The target is a bacterial DUF465 domain-containing protein.

Target sequence: MEKADEELVARWIDHDPELRRHIEEHQDFERQLEEYNRRAYLTADETVERRRIQKLKLAGRDRIEQILARYRAKEKSV

Starting nanobody, numbered sequentially along the chain: EVQLLESGGGLVQPGGSLRLSCAASGFTISLHIMSWVRQAPGKGPEWVSGILNLSGNTYYADSVKGRFTISRDNSKNTLYLQMNSLRAEDTAVYYCARALSIRSVGSIQYRGQGTLVTVSS

Here is the predicted structure of the unmutated complex.
Amino acid sequence: MEKADEELVARWIDHDPELRRHIEEHQDFERQLEEYNRRAYLTADETVERRRIQKLKLAGRDRIEQILARYRAKEKSV
Amino acid sequence: EVQLLESGGGLVQPGGSLRLSCAASGFTISLHIMSWVRQAPGKGPEWVSGILNLSGNTYYADSVKGRFTISRDNSKNTLYLQMNSLRAEDTAVYYCARALSIRSVGSIQYRGQGTLVTVSS
């Protein structure tokens, strides 16, 4: 995520519950992935679960980008 | 209610170290851009360091780069500034701040009361 996008999040996070929910979910996926990444070894099932969470994180990021695109347009029109 | 409470300031000799802490309440620090800003006696505020909300990427003013380290502990909702190799010109009141932009004092939404750091030669 670009620096400018993080500034948009900081500006709008207190005003948009949908944005907040997706950001919080993204951070939760990051915590889960950090836990897997700290382990020296993963079982086959854990490896599959880590990849599933990686995919969910990417999808959530796409949703966040869609929301931020609306805010970029809104700020330019003023 | 948003509150920021700085601690860890004090008197230290040149070359010494201090660690500043900032306990945040009323908001989650990992969702916001957090900064340290300082104000020396008779001077305007100076941005010192910042940490981005999501990536956690850190940024430093040239005057402190290599000597200061910003960090956060999201589980404790606490921001830190490790200050090493302190110099007399680092003497200032240090403020923890929530900001809308990295590298800017003009975008501060909230700041604490400050904690005084005195580096005595």

All structures and binding changes here are computational predictions, and none has been confirmed by measurement.

## Design 1: N53Q/S104D

The binder's N53, in CDR2, hydrogen-bonds with target E6, while S104 in CDR3 has no steady partner. Would you predict N53Q/S104D to be affinity-enhancing, affinity-reducing or neutral?

Result: Strongly affinity-enhancing in the prediction, so it replaces the start as the running best. Q53 keeps the bonds to E6 and adds one from its backbone to target Q27. Binder Y59 and L100 gain contacts with target K3 and A10, respectively. Since D104 also lacks a partner, Q53 seems the likelier contributor, though neither mutation is tested alone.

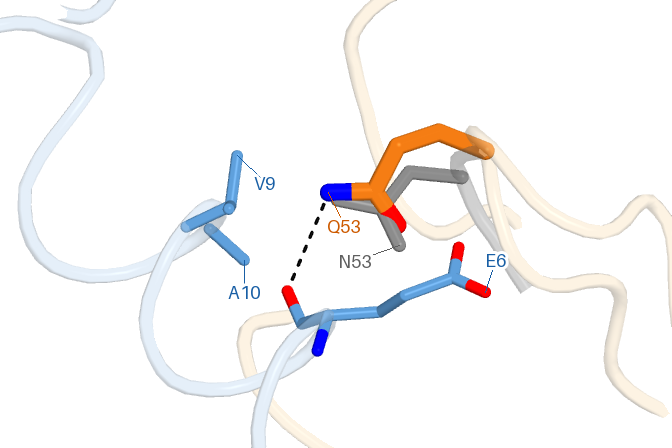
N53Q beside target E6, V9 and A10, with the old side chain gray, the new one orange and target residues blue. Dashes in these pictures mark polar contacts in a single prediction; only those that persist from model to model count as bonds in the text.

## Design 2: Q53N/L54F

In CDR2, Q53 links target E6 and Q27, and L54 rests against target M1, E6 and I23. Is Q53N/L54F predicted to bind worse than the running best?

Result: Yes, far worse. F54 extends to target H26 and I64, but N53 lacks the bond to E6's backbone, and binder Y59 leaves target K3. The shorter amide, the bulky ring or both may seat the loop less well.

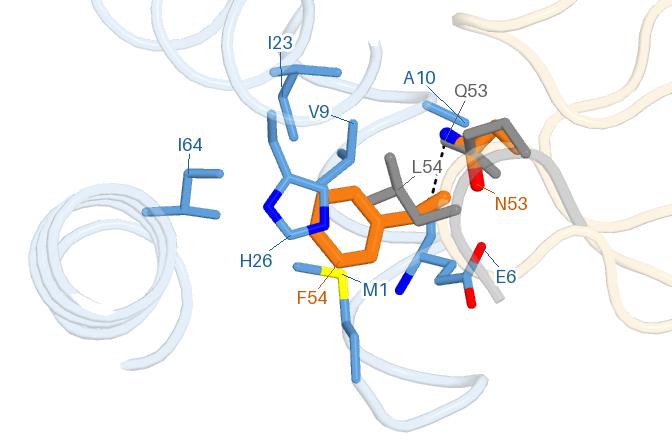
Q53N/L54F with target E6, I23, H26 and I64.

## Design 3: I33L

I33 in CDR1 lies against target E7 and A10. How does I33L stack up against the running best on predicted binding?

Result: Roughly level, and I33 stays. L33 touches E7 but not A10, and binder S101 loses its hydrogen bond to E7, suggesting that neither lost contact is crucial.

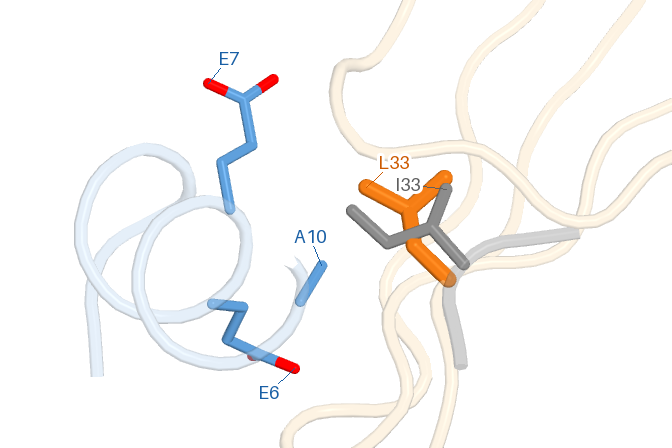
I33L near target E6, E7 and A10.

## Design 4: L31D

L31 in CDR1 leans on target E24. Is L31D expected to weaken binding?

Result: Yes, greatly. The modelled binder sits differently, and D31 finds no lasting contact. A carboxylate probably suits this spot poorly because it removes nonpolar surface and repels E24.

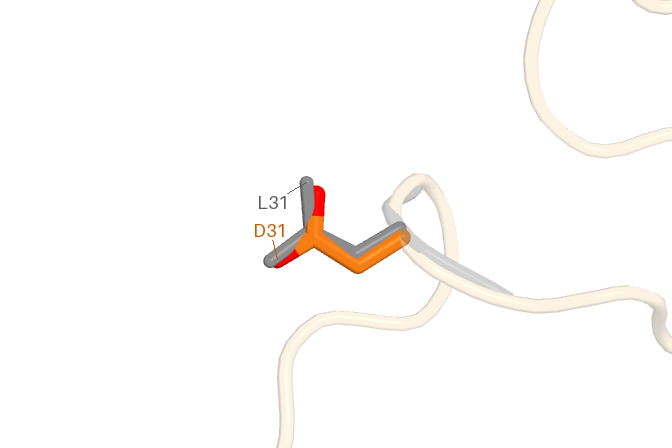
L31D, with the old binder laid onto the new pose and no target residue close enough to draw.

## Design 5: L52T/L54V/R98Y

In CDR2, L52 touches target K3 and E6, and L54 touches M1, E6 and I23. R98 in CDR3 forms a salt bridge with target D14. What does L52T/L54V/R98Y do to binding?

Result: It weakens predicted binding. T52 loses K3, V54 keeps its partners and adds target V9, and Y98 offers D14 a hydrogen bond. Giving up the charge pair and shrinking two leucines may outweigh the new contacts.

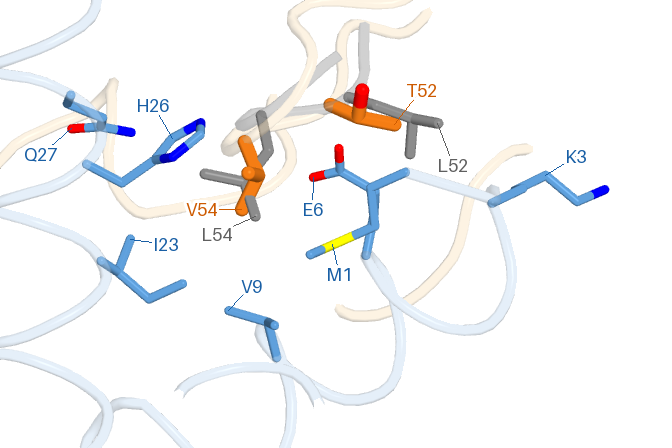
L52T and L54V among target M1, K3, E6, V9 and I23.

## Design 6: L54K/L100K/I102K

L54 sits by target M1, E6 and I23. In CDR3, L100 covers target A10 and R11, while I102 meets K3 and E7. Is L54K/L100K/I102K a stronger binder?

Result: No, it is predicted to be much weaker. No reliable arrangement of the complex emerges. Lysines plausibly cost nonpolar packing while bringing positive charge toward target K3 and R11.

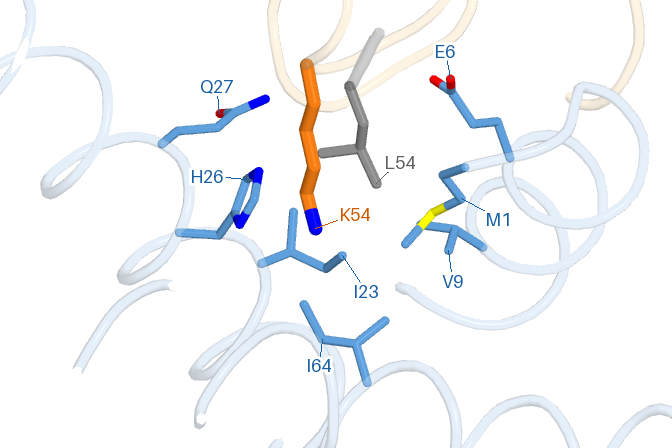
L54K laid onto the earlier design's pose, near target M1, E6 and I23.

## Design 7: L52K/Q53K

Binder L52 contacts target K3 and E6, and Q53 bonds to E6 and Q27. Is L52K/Q53K affinity-enhancing, affinity-reducing or neutral?

Result: Sharply affinity-reducing, by prediction. The binder cannot be placed with confidence, so its contacts are unknown. Having acidic E6 nearby is apparently not enough to accommodate this pair of lysines.

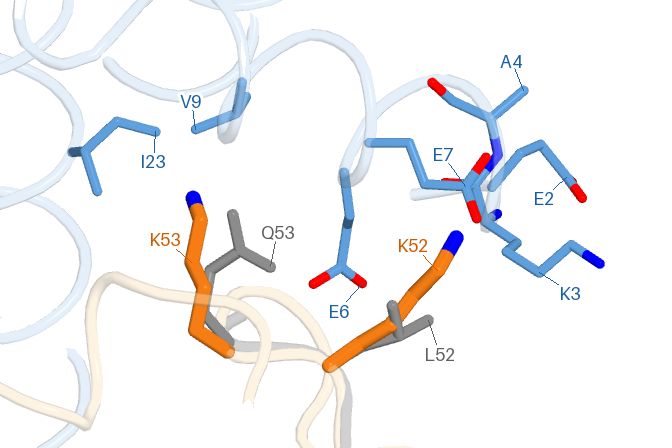
L52K/Q53K laid onto the earlier design's pose, beside target K3, E6 and E7.

## Design 8: L31F/Q53R/S101R

Binder L31 touches target E24, Q53 holds E6 and Q27, and S101 in CDR3 hydrogen-bonds to target E7. Is L31F/Q53R/S101R worse at binding than the running best?

Result: Yes, the prediction is far worse. Three larger side chains may crowd the interface, but without a dependable structure none can be singled out.

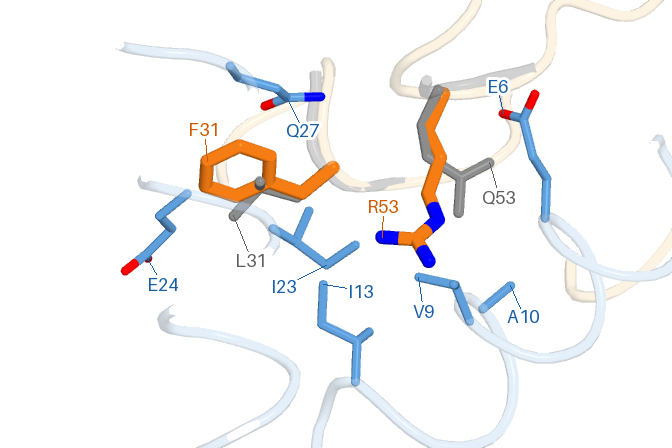
L31F and Q53R laid onto the earlier design's pose, with target E6, E24 and Q27.

## Design 9: Q53H/S55Y/L100W

Q53 and its CDR2 neighbor S55 both hydrogen-bond to target E6, and L100 lies over target A10 and R11. Where does Q53H/S55Y/L100W stand against the running best?

Result: Far behind in computed binding, with its placement uncertain. The rings may be too bulky to preserve the bonds around E6.

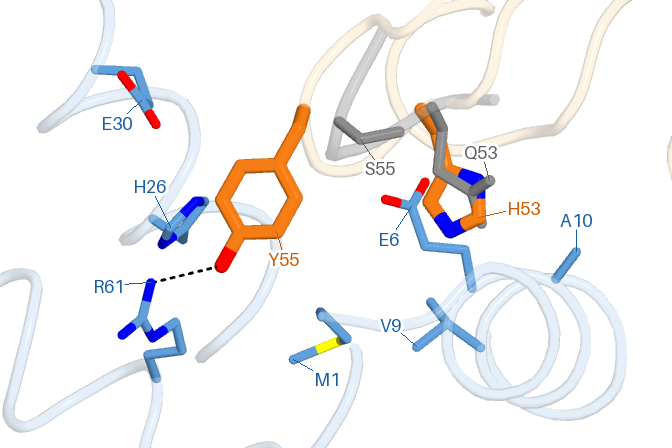
Q53H and S55Y with target M1, E6, V9 and H26.

## Design 10: S55R

Binder S55 bonds to target E6 through both its backbone and its hydroxyl. Does S55R weaken binding?

Result: Yes, predicted binding falls steeply. R55 retains only the backbone bond and forms no salt bridge, while binder Y59 loses target K3. A short hydroxyl probably meets E6 at a distance that long arginine cannot match, despite its complementary charge.

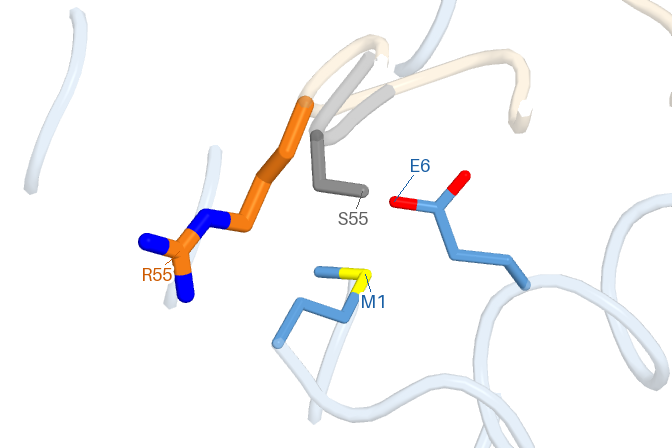
S55R beside target M1 and E6.

## Design 11: Q53N/A99T

Binder Q53 spans target E6 and Q27, whereas A99 in CDR3 only grazes target A10. What does Q53N/A99T do to binding?

Result: It greatly weakens modelled binding. N53 loses the bonds to Q27 and to E6's backbone, and binder I102 no longer rests on target K3. T99 remains marginal, which points toward position 53 without proving it responsible.

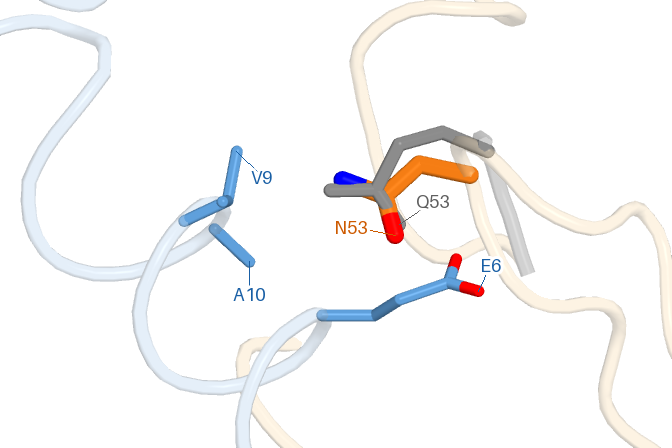
Q53N near target E6, V9 and A10.

## Design 12: S30P/Q53Y/L54G

The backbone of S30 in CDR1 bonds to target Q27, while binder Q53 and L54 engage the area around target E6. Is S30P/Q53Y/L54G a stronger binder?

Result: No, it is expected to be far weaker, and its position on the target is unresolved. Proline restricts the backbone, tyrosine adds bulk and glycine removes a packing side chain, so any of them could be to blame.

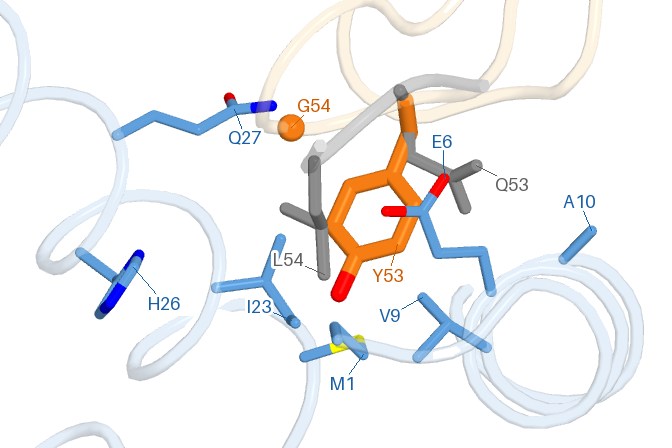
Q53Y and L54G with target M1, E6, I23 and Q27.

## Design 13: T28S

T28 in CDR1 makes no consistent contact with the target. Would you class T28S as affinity-enhancing, affinity-reducing or neutral?

Result: Affinity-enhancing in the prediction, so T28S joins N53Q/S104D in the running best. S28 has no steady partner either, and binder S101 loses its hydrogen bond to target E7. The contacts do not explain the gain.

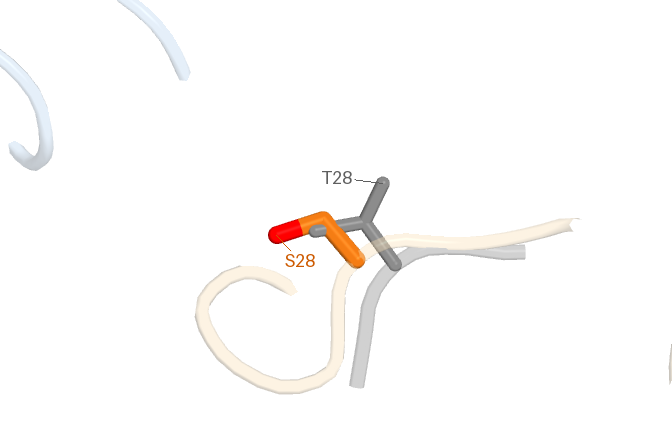
T28S, with no target residue close enough to draw.

## Design 14: L52R

Binder L52 lies against target K3 and E6. Does L52R bind worse than the running best?

Result: Yes, it is predicted to bind far worse. R52 gains a salt bridge with target E7 and a hydrogen bond to K3's backbone, but binder Q53 loses its backbone bonds to target E6 and Q27. The new charge pair seems to come at the expense of the loop's fit.

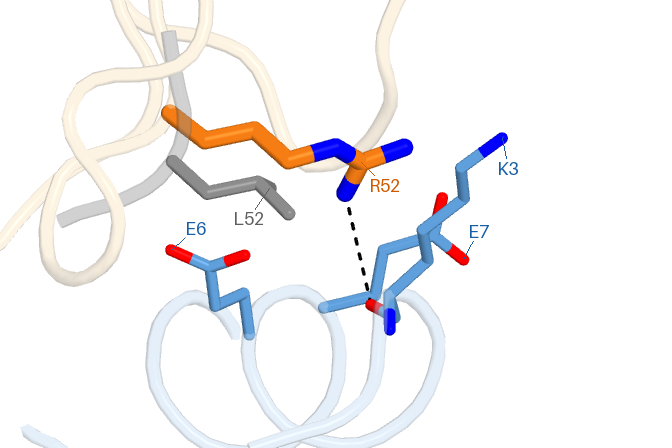
L52R beside target K3, E6 and E7.

## Design 15: H32Y/A99V/S101Y

H32 in CDR1 only brushes target I13 and D14. In CDR3, A99 is similarly loose against target A10, as is S101 against E7 and R11. How does H32Y/A99V/S101Y compare with the running best?

Result: Ahead on predicted binding, and all three mutations are carried forward. Y32 settles against I13 and D14 and hydrogen-bonds to target D14 and R20. Y101 lies along E7 and R11 and bonds to R11, while V99 still hardly reaches A10. The tyrosines plausibly fill gaps with their rings and reach polar partners with their hydroxyls, though no mutation is isolated.

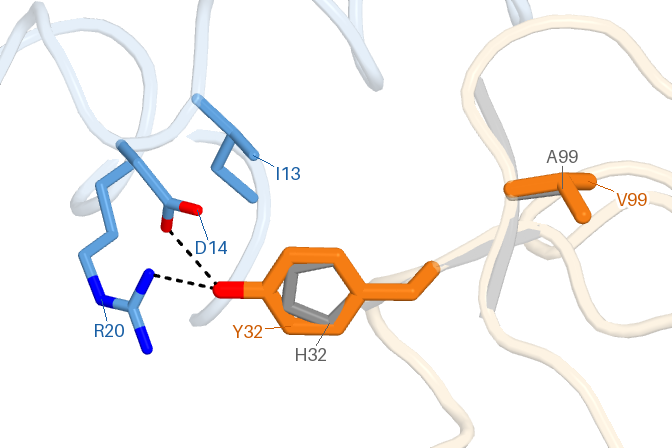
H32Y and A99V with target I13, D14 and R20.

## Design 16: Y32H/Q53N/S55H

Binder Y32 now bonds to target D14 and R20, while Q53 and S55 hold target E6. Does Y32H/Q53N/S55H weaken binding?

Result: Yes, computed binding drops sharply, and no trustworthy pose is found. Disturbing hydrogen bonds in two loops at once is a plausible cause.

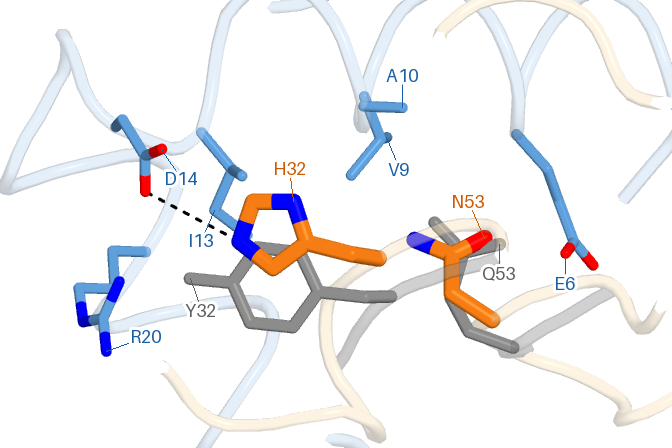
Y32H and Q53N with target E6, I13, D14 and R20.

## Design 17: Y32L/L54F

Binder Y32 engages target I13, D14 and R20, and L54 nestles among target M1, E6, I23 and Q27. What happens to binding with Y32L/L54F?

Result: It is predicted to weaken. L32 touches target A10 and I13 but loses tyrosine's hydrogen bonds. F54 trades Q27 for target V9, and binder Q53 also lets go of Q27. The new nonpolar contacts apparently fail to repay these losses.

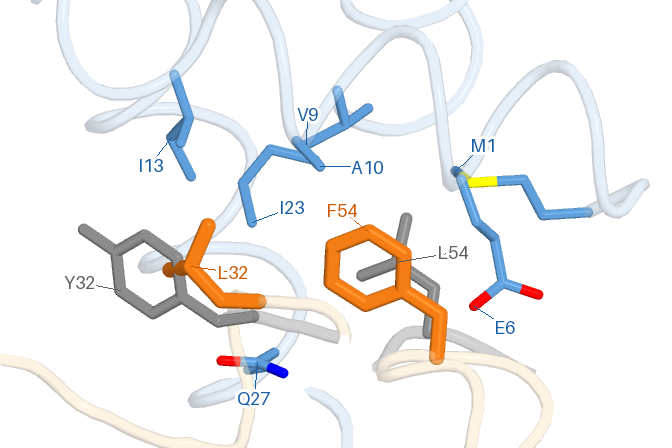
Y32L/L54F among target V9, A10, I13, I23 and Q27.

## Design 18: S55N/L100K/Q109K

Binder S55 bonds to target E6, L100 covers target A10 and R11, and Q109 in CDR3 just reaches target D14. Is S55N/L100K/Q109K a stronger binder?

Result: No, it is modelled as weaker. N55 keeps the E6 bonds and adds one to target M1's backbone, and K109 forms a salt bridge with D14. However, K100 loses A10 and sits against positively charged R11, which may outweigh both gains.

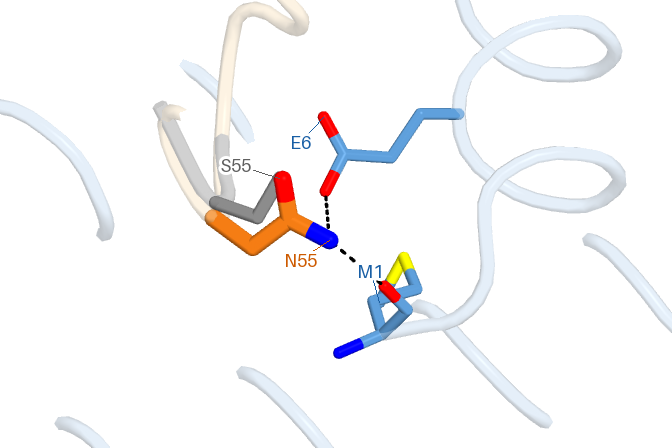
S55N beside target M1 and E6.

## What the target wants

The overall best is design 15, which carries T28S/H32Y/N53Q/A99V/S101Y/S104D and is predicted to bind far better than the start.

Final sequence: EVQLLESGGGLVQPGGSLRLSCAASGFSISLYIMSWVRQAPGKGPEWVSGILQLSGNTYYADSVKGRFTISRDNSKNTLYLQMNSLRAEDTAVYYCARVLYIRDVGSIQYRGQGTLVTVSS

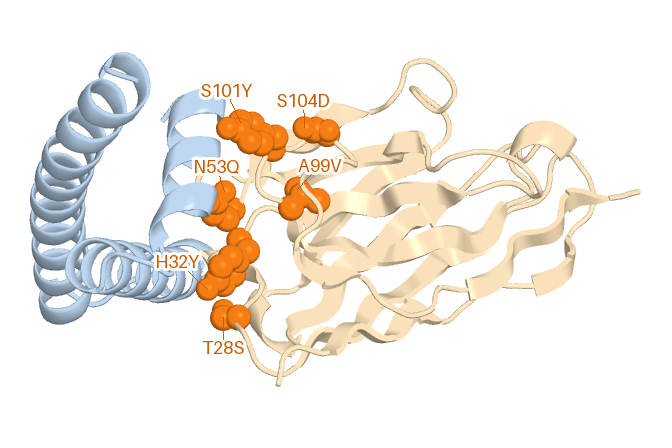
The final complex, with the target pale blue, the binder pale orange and side chains that differ from the start as orange spheres.

The predictions favor a CDR2 fitted closely around target E6, with leucines at 52 and 54, glutamine at 53 and a small hydrogen-bonding serine at 55. Every design that replaces Q53 or L54 fares worse, though always with other mutations present.

In the other loops, they favor leucine at 31 against target I23 and E24, and at 100 against target A10 and R11. The best design also has arginine at 98, paired with target D14, and tyrosines at 32 and 101 that both pack and hydrogen-bond. Binder position 33 accepts isoleucine or leucine.

They disfavor aspartate at 31, extra bulk in this CDR2, and charged replacements for the nonpolar contact residues. Although the site is rich in acidic residues, every design that adds lysine or arginine loses predicted affinity, even when a new salt bridge forms.